A histidine in a surface loop sits at the centre of this site on the inhibitor of vertebrate lysozyme from Komagataeibacter. The binder is an antibody Fv whose heavy chain (HC) and light chain (LC) both reach that histidine.

Target sequence: MEGHKMMKKGLLLAGMMTVALSAGAHAEDISWADNQYPSAIMKGPHAAEITAGIHKIAGKEAKTVINLLSVETGPAHVINGIAYLAGCQPHMCMNFATIAFDGNGNYWGYLKDMDASYTHTYEKTFGHPSPEVLKLLKNEGIQK

Starting design: VH: EVTLKESGPALVKPTQTLTLTCTFSGFPLNDAGEYVGWIRQPPGKALEWLANIWPRDIKYYNPSLKNRLTISKDTSKNQVVLTMTNMDPVDTATYYCARLFAGYYDVWGQGTMVTVSS VL: DIQMTQSPSSLSASVGDRVTITCLASEDIKKYLAWYQQKPGKAPKLLIYAASTLQSGVPSRFSGSGSGTDYTLTISSLQPEDFATYYCQQHQDTAITFGGGTKVEIK

Backbone model:
């Protein structure tokens, strides 16, 4: 079911790059995620799909990622067809998770998690993000 | 050396708005995990948290006071400002600003006493 | 909000005594707990963070322990300079809360 017929003008330029033409598939419109808080997204109609995507890329860390996203740092942003969601431990935002997804069912993520003693830092990247996506995953977190 | 210092009026009247400024030095208010918060203490009573602010304007407020509090920053001046509306005699307290790191207040200002009375 | 119940509210002890102060949280705070010391007329001072980690410059006679909802500050051998009020603080959730304080008086 397709509620829109119009291609975004930026997608026309992306169509000149081979991705849309070679795939022969339509990227889903993910503009609905823009300016939505992660907590609202995870309670909304897309929650099951996103939760499944997070579990697929993060495995045993998925619960940690989902818990951090429930305490969001701000609304999600859609940048160049990719939605970015971020959350952190309250008052301790060096502990954060970021999730990105596109309209093609791809998910990426980043986790930085320090234990309560501040003696052990755990970092992990999920889903093999490109360097550009990884930079935004790290920048959409609270830390530089 | 890390320092914080509170400034503002020593006396306000009931219903007035209190504005307090925290001037800090020796650390940047940036994404490195160092934040500023406000805590108050009525005479002879316990500490009460008011608000915290992070470099990306992430803010947390004491929920019982949220409708009365506004926290903001001016990083070019190394200042954080707290505004509290509709002051009442029960708000008489020493007001502290402090550096927050990893959820703990590791450096405190000396505090400023604010008396609310007619 | 997470309620922090601190006990006792006050105590008197002699130099050399072992002193124990407790904080009970209304829900699991996952060791996101700090202890502060406050002397009369002064700002609070951080003693212990992450439930059990000693802040730099704090004497080793101070220790913290606990997990879940139950946390303890211990002074193994009370010194005259330990006359103060002690507060616990949690940051597990978005609303920071302090305990009610424990006033320690030296006999």
């Amino acid at each position: 079911m397709e509620g829109h017929k119009m291609m975004k003008k930026g997608l026309l330029l992306a169509g000149m790059m081979t991705v849309a033409l070679s795939a022969g598939a339509h990227a889903e419109d993910i503009s609905w995620a823009d300016n939505q808080y992660p907590s609202a997204i995870m309670k909304g109609p897309h929650a099951a799909e996103i939760t499944a995507g997070i579990h697929k890329i993060a495995g045993k860390e998925a619960k940690t990622v989902i818990n951090l996203l429930s305490v969001e740092t701000g609304p999600a942003h859609v940048i160049n067809g990719i939605a970015y969601l971020a959350g952190c431990q309250p008052h301790m935002c060096m502990n954060f998770a970021t999730i990105a997804f596109d309209g093609n069912g791809n998910y990426w993520g980043y986790l930085k998690d320090m234990d309560a003693s501040y003696t052990h830092t755990y970092e992990k990247t999920f889903g093999h993000p490109s360097p550009e996506v990884l930079k935004l995953l790290k920048n959409e977190g609270i830390q530089k | 050396e890390v320092t914080l210092k509170e400034s503002g009026p020593a006396l306000v009247k009931p219903t007035q708005t209190l504005t307090l400024t925290c001037t800090f030095s020796g650390f940047p208010l940036n994404d490195a995990g160092e934040y500023v918060g406000w805590i108050r203490q009525p005479p002879g009573k316990a500490l009460e948290w008011l608000a915290n602010i992070w470099p990306r304007d992430i803010k947390y407020y004491n929920p019982s006071l949220k409708n009365r509090l506004t926290i903001s920053k001016d990083t070019s001046k190394n200042q954080v400002v707290l505004t509290m509306t509709n002051m009442d005699p029960v708000d008489t307290a020493t007001y502290y600003c402090a550096r927050l790191f990893a959820g703990y207040y590791d450096v405190w200002g000396q505090g400023t006493m604010v008396t609310v009375s007619s | 909000d997470i309620q922090m119940t601190q006990s006792p509210s006050s105590l008197s002890a002699s130099v050399g005594d072992r002193v124990t102060i407790t904080c009970l949280a209304s829900e699991d705070i996952k060791k996101y707990l700090a202890w502060y010391q406050q002397k009369p007329g002064k700002a609070p001072k951080l003693l212990i963070y992450a439930a059990s980690t000693l802040q730099s410059g704090v004497p080793s006679r101070f220790s913290g322990s606990g997990s879940g909802t139950d946390y303890t500050l211990t002074i193994s051998s009370l010194q005259p300079e330990d006359f103060a009020t002690y507060y616990c603080q949690q940051h597990q959730d978005t609303a920071i809360t302090f305990g009610g304080g424990t006033k320690v008086e030296i006999k």

All structures and binding effects described here are computed predictions, not experimental findings. Residues are numbered sequentially along each chain rather than by an antibody convention. The central histidine is target H91, which is distinct from the binder's own LC H91. Each design is built on the current lead and compared with it, beginning with the starting sequence.

The first design combines HC A102L and LC I96S. The alanine, in CDR-H3, rests against target M94 and Y118 and hydrogen-bonds to Y118 through its backbone, while the isoleucine, in CDR-L3, lies against target H91. The design underperforms in silico, and no reliable bound structure emerges. Leucine may crowd its neighbours, or serine may leave the histidine poorly covered.

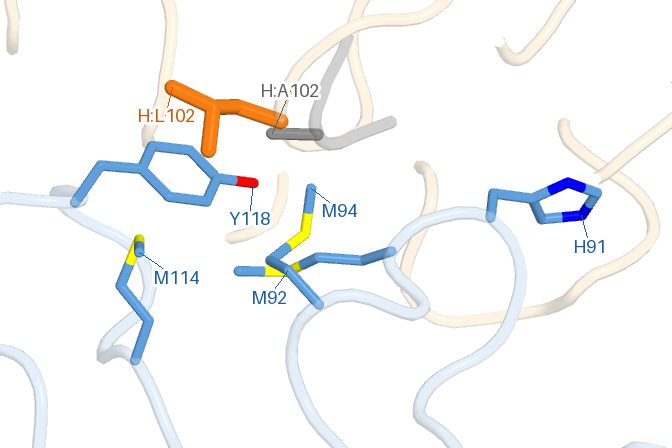
HC A102L is overlaid on the lead's pose near target H91, M94 and Y118, with the old side chain gray, the new one orange and target residues blue. Each close-up shows one of several predicted models, with close polar atoms joined by dashes; the discussion ignores those that don't recur across predictions.

The next design makes two CDR-L3 substitutions, LC H91I and LC I96N. Both original residues contact target H91, and the LC histidine also meets target M92. The pair is predicted to weaken binding. The complex cannot be modelled with confidence, but disrupted packing around the target histidine is a plausible cause.

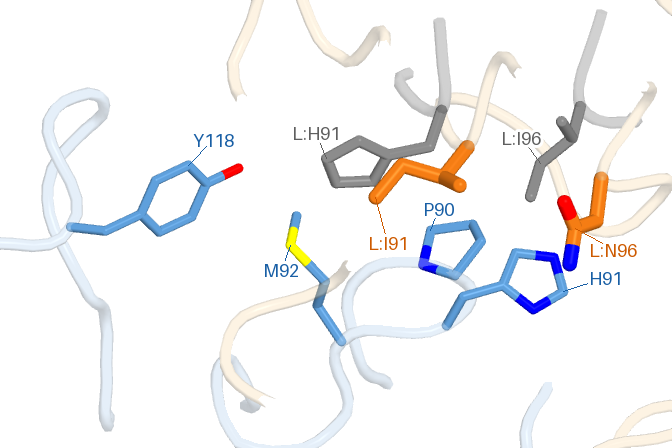
LC H91I and LC I96N are shown with target P90, H91, M92 and Y118.

HC Y35H comes with LC Y32K. The HC tyrosine, in CDR-H1, only grazes target C93, whereas the LC tyrosine, in CDR-L1, lies across target Q89, M92 and A116. This design is a poorer predicted binder, with an uncertain pose. A charged lysine may suit that partly nonpolar patch badly, although either substitution could be responsible.

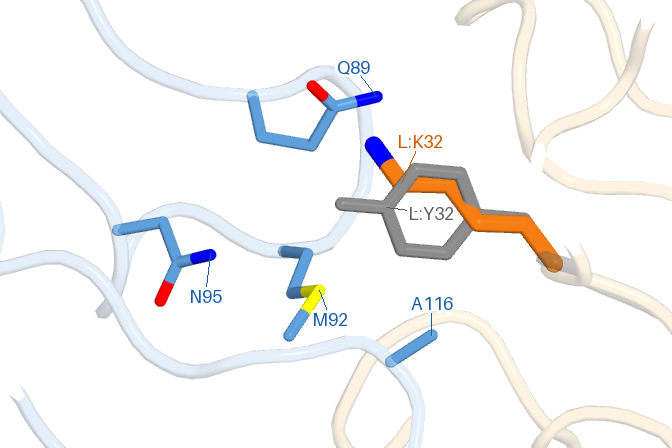
LC Y32K is overlaid on the lead's pose beside target Q89, M92 and A116.

HC L100M alters a CDR-H3 leucine that brushes target H91, and LC Q92Y replaces a CDR-L3 glutamine whose backbone hydrogen-bonds to target Q89. The combination underperforms in silico and gives no dependable structure. A backbone bond does not require a particular side chain, so the original contacts offer no clear explanation.

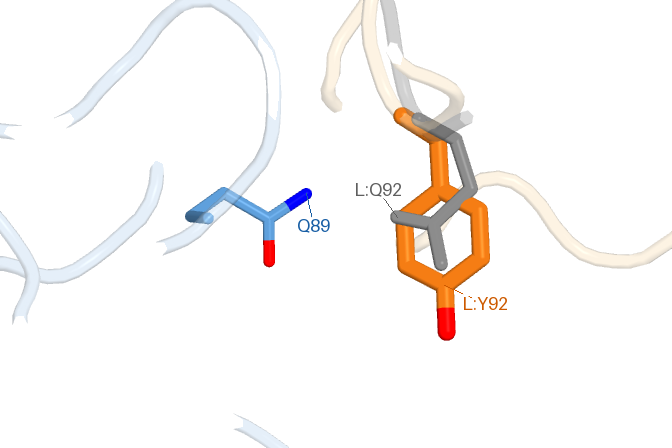
LC Q92Y is placed on the lead's pose next to target Q89.

HC A102M and HC G103Q change adjacent CDR-H3 residues. The alanine touches target M94 and Y118, and the glycine makes a backbone-to-backbone hydrogen bond with target H91. Together they are predicted to weaken binding, and the new contacts cannot be assigned reliably. The loop probably approaches the target too closely to accommodate two long side chains.

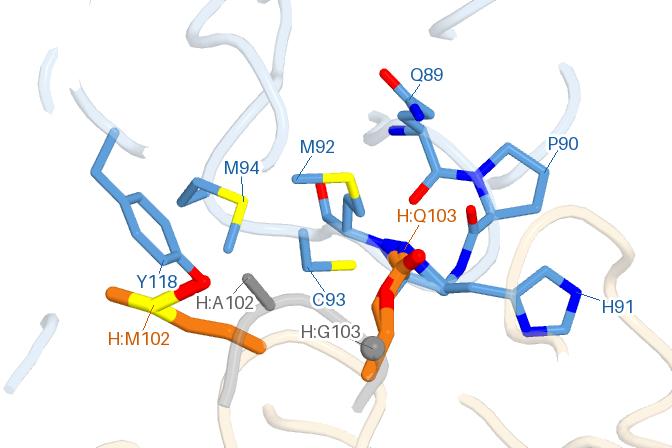
HC A102M and HC G103Q appear beside target residues Q89 to M94 and Y118.

HC D31S replaces a CDR-H1 aspartate that leans on target K144, while LC Y32L replaces the ring covering target Q89, M92 and A116. Predicted binding is about the same, so the current lead stays. Serine makes no lasting contact, and leucine only skims Q89. HC A102 loses its hydrogen bond to target Y118, but HC F101 gains packing there, which may offset the losses.

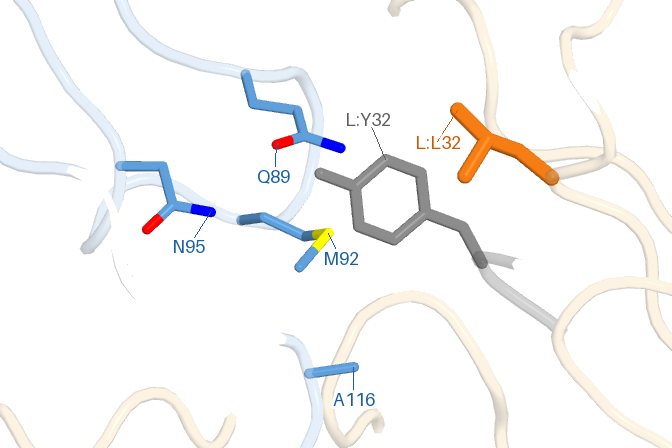
LC Y32L is shown with target Q89, M92, N95 and A116.

LC Y32N changes the same tyrosine, this time with LC T53A at a CDR-L2 position in marginal contact with target S117. The result is a poorer predicted binder with no trustworthy pose. Since designs with lysine or asparagine at LC 32 fall behind while the leucine design holds level, this position may need nonpolar surface.

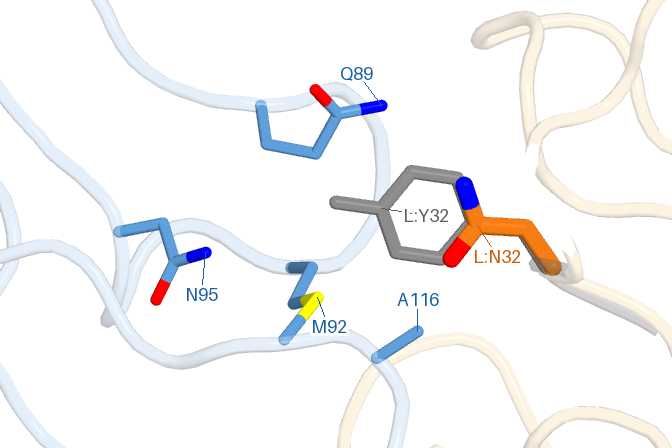
LC Y32N is overlaid on the lead's pose near target Q89, M92 and A116.

HC Y35V and HC W54V replace two aromatic residues, the tyrosine that grazes target C93 and a CDR-H2 tryptophan set against target H91. The design roughly matches the current lead in silico and is not adopted. HC V35 has no persistent contact, and HC V54 just reaches target H91 and C93. A new salt bridge from HC R56 to target E140 may compensate for the reduced packing.

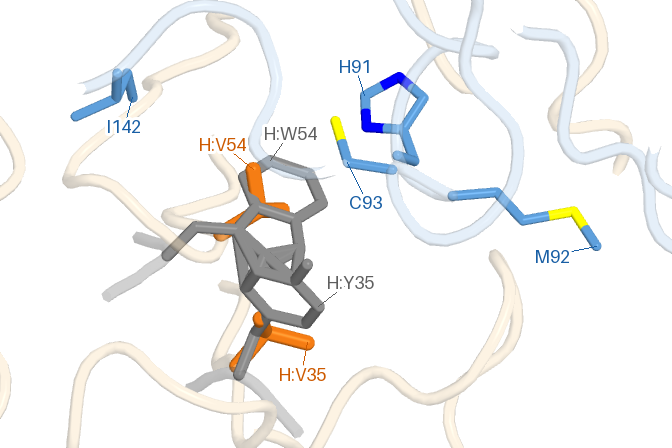
HC W54V and HC Y35V are shown with target H91, M92, C93 and I142.

HC I58L alters a CDR-H2 residue resting on target T73, and HC Y104R replaces a CDR-H3 tyrosine that lightly touches target Y118. This design outperforms the current lead in silico, and both substitutions are carried forward. Leucine keeps the T73 contact, while arginine finds no stable partner. HC A102 gains packing on target M92 but loses its bond to Y118, and LC Y32 and LC A50 release target A116 and S117, respectively. These mixed changes do not readily explain the gain.

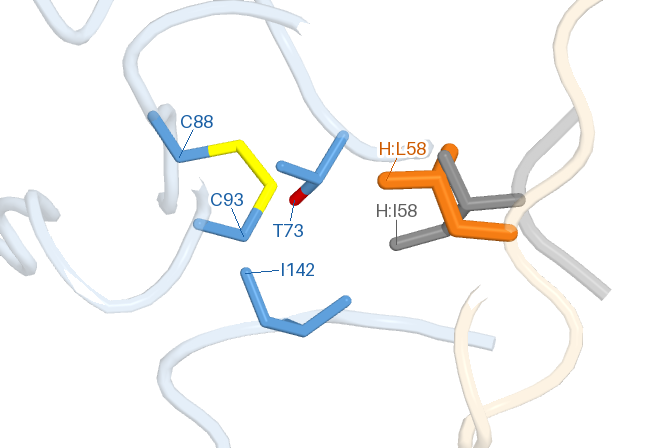
HC I58L is shown with target T73, C88, C93 and I142.

On this new background, HC A32L replaces a CDR-H1 alanine at the edge of target M94, and HC R104F replaces the unpartnered arginine. The design is a far poorer predicted binder, and its placement on the target is uncertain. Leucine may be too bulky beside M94, or restoring a ring at HC 104 may undo a benefit of the arginine.

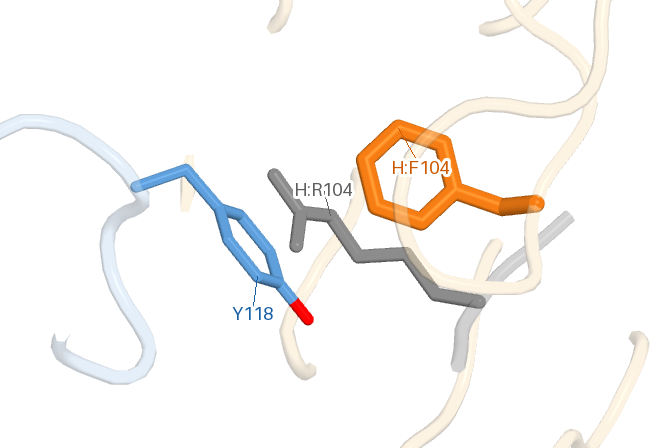
HC R104F is shown near target Y118.

HC G103A adds a methyl group to the glycine bonded to the backbone of target H91, and LC T53V changes the threonine that skims target S117. Predicted binding is essentially unchanged, and neither is kept. Alanine contacts target H91 and M92, and valine settles against S117. The glycine's hydrogen bond and the contact between HC A102 and target M92 disappear, so gains and losses may cancel.

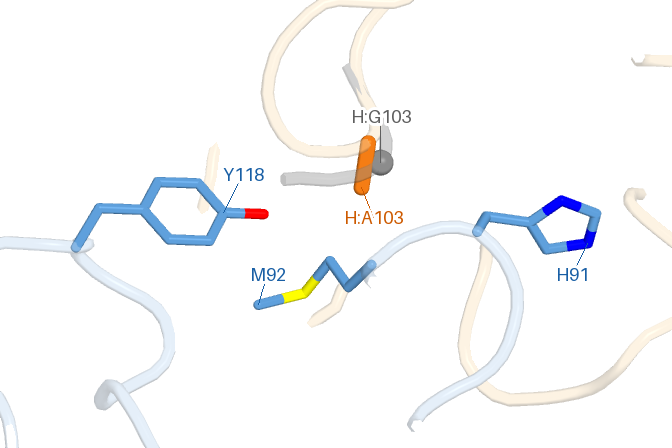
HC G103A is shown with target H91, M92 and Y118.

HC Y35E and HC L100M replace two residues that, in the current lead, both press against target H91. The pair is predicted to strengthen binding, and this design becomes the current lead. Both new side chains still contact the histidine, and glutamate adds a hydrogen bond to it, while HC W49 loses its packing and HC N52 its hydrogen bond there. A carboxylate is a good acceptor for a histidine ring NH, and flexible methionine may fit around the pair. HC L100M also appeared in a poorer design with LC Q92Y, so its own contribution is unresolved.

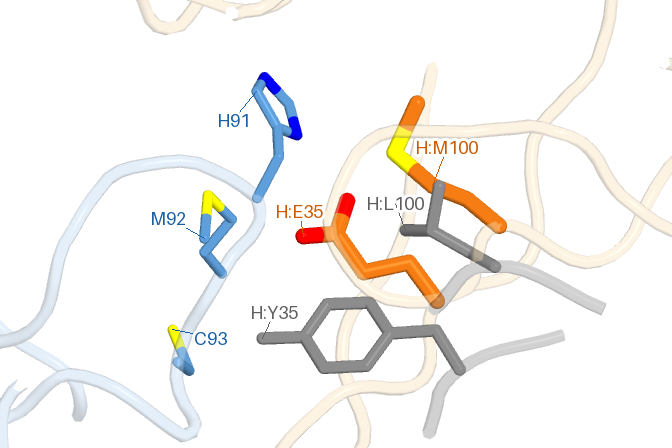
HC Y35E and HC L100M are shown with target H91, M92 and C93.

HC A102W and HC G103H put rings in place of the alanine now resting on target Y118 and the glycine bonded to target H91. The design underperforms in silico by a wide margin. Tryptophan contacts target M94 and Y118, histidine contacts target M92 and Y118, and both residues hydrogen-bond to Y118, the tryptophan through its backbone. HC N52 also touches target H91, but the glycine's backbone bond is gone. The added bulk probably distorts the loop's close fit, a cost that new contacts need not repay.

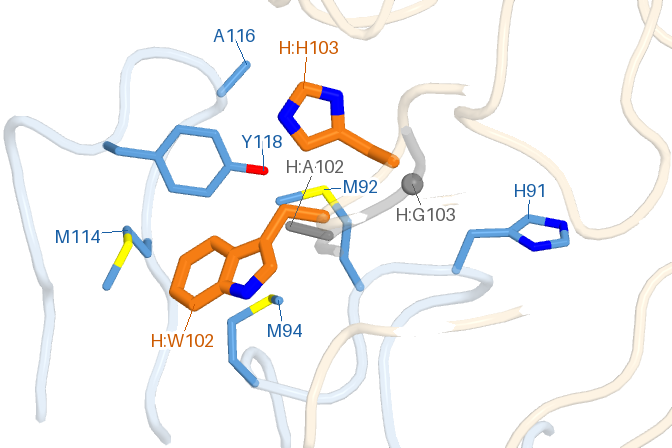
HC A102W and HC G103H are shown with target H91, M92, M94 and Y118.

HC A32S is paired with HC W54N. In the current lead, the alanine lies against target M94 and I142, and the tryptophan against target C93 and I142. The design is a better predicted binder, and both substitutions are retained. Serine nestles against C93 and M94 and forms a backbone-to-backbone hydrogen bond with C93, which asparagine hardly touches. Removing the large ring may let CDR-H1 approach the target backbone, though the two effects cannot be separated.

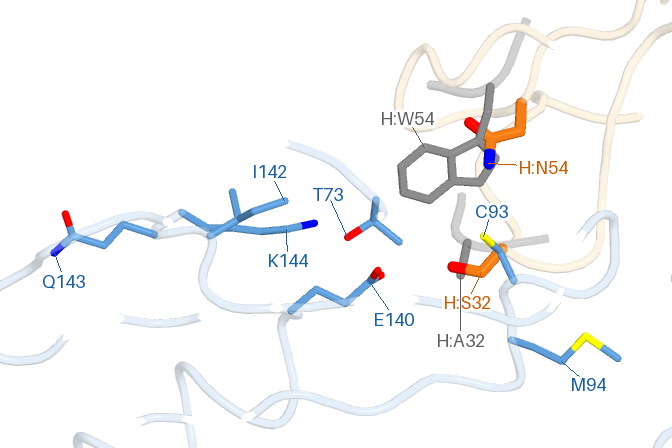
HC A32S and HC W54N are shown with target residues including C93, M94 and I142.

HC D31S returns, now with LC Y32W. At this stage the aspartate hydrogen-bonds to target Y118, while the tyrosine hydrogen-bonds to target Q89 and lies against Q89 and M92. The substitutions are predicted to weaken binding and are dropped. Serine has no steady partner, and tryptophan covers target Q89, M92 and A116 without the hydrogen bond. HC R56 gains contact with target T73, but HC A102 leaves A116 and LC Y49 loses its bond to target S117. The lost polar interactions probably outweigh the added packing.

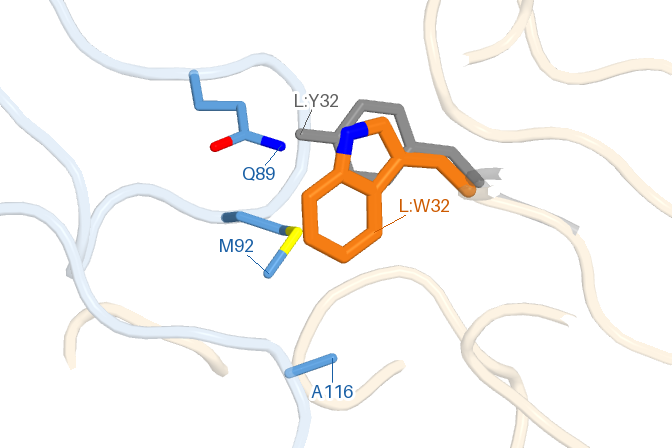
LC Y32W is shown with target Q89, M92 and A116.

HC G103E and LC I96Y alter the glycine bonded to the backbone of target H91 and the isoleucine lying against that same histidine. This design is a far poorer predicted binder, with no reliable model of the complex. Both substitutions add volume in a seemingly tight space, and glutamate may also bury an unpaired charge.

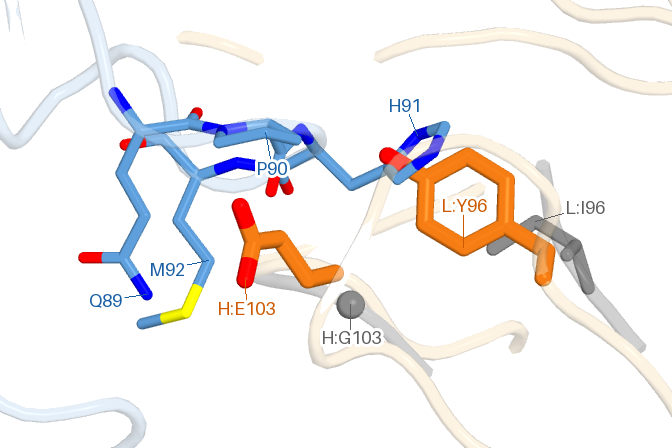
HC G103E and LC I96Y are overlaid on the lead's pose beside target Q89, P90, H91 and M92.

The best design of the series therefore carries HC A32S, Y35E, W54N, I58L, L100M and Y104R, with the LC unchanged. It is a far better predicted binder than the starting design, and its interface is modelled with confidence.

Final design: VH: EVTLKESGPALVKPTQTLTLTCTFSGFPLNDSGEEVGWIRQPPGKALEWLANINPRDLKYYNPSLKNRLTISKDTSKNQVVLTMTNMDPVDTATYYCARMFAGRYDVWGQGTMVTVSS VL: DIQMTQSPSSLSASVGDRVTITCLASEDIKKYLAWYQQKPGKAPKLLIYAASTLQSGVPSRFSGSGSGTDYTLTISSLQPEDFATYYCQQHQDTAITFGGGTKVEIK

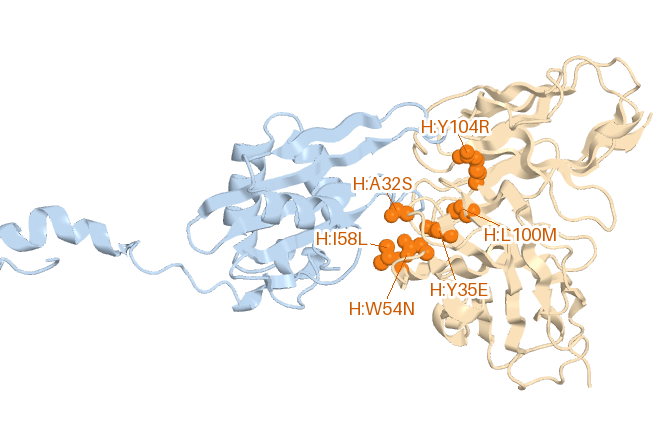
The whole final complex is shown with the target pale blue, the binder pale orange and the side chains that differ from the start as orange spheres.

The predictions favor a binder that encloses target H91 and hydrogen-bonds to the backbone of its loop. HC E35 supplies an acceptor for the histidine, while HC Y60, HC M100, LC H91 and LC I96 provide aromatic and aliphatic packing. The backbones of HC G103, LC D93 and LC T94 also bond to target H91, and a small serine at HC 32, accompanied by asparagine at HC 54, pairs with the backbone of target C93.

Around this centre, the predictions favor tyrosine at LC 32 for target Q89 and M92, and an aliphatic residue at HC 58 for target T73. HC D31 and HC F101 give target Y118 a polar and an aromatic partner, HC R56 forms a salt bridge with target E140, and HC R104 reaches the backbone of target A116.

Because the substitutions come in pairs, rules for single positions remain inferences. The most consistent are to keep HC 102 and HC 103 small, to avoid lysine or asparagine at LC 32, and to keep a medium-sized hydrophobic side chain at LC 96 rather than a small polar residue or a bulky ring.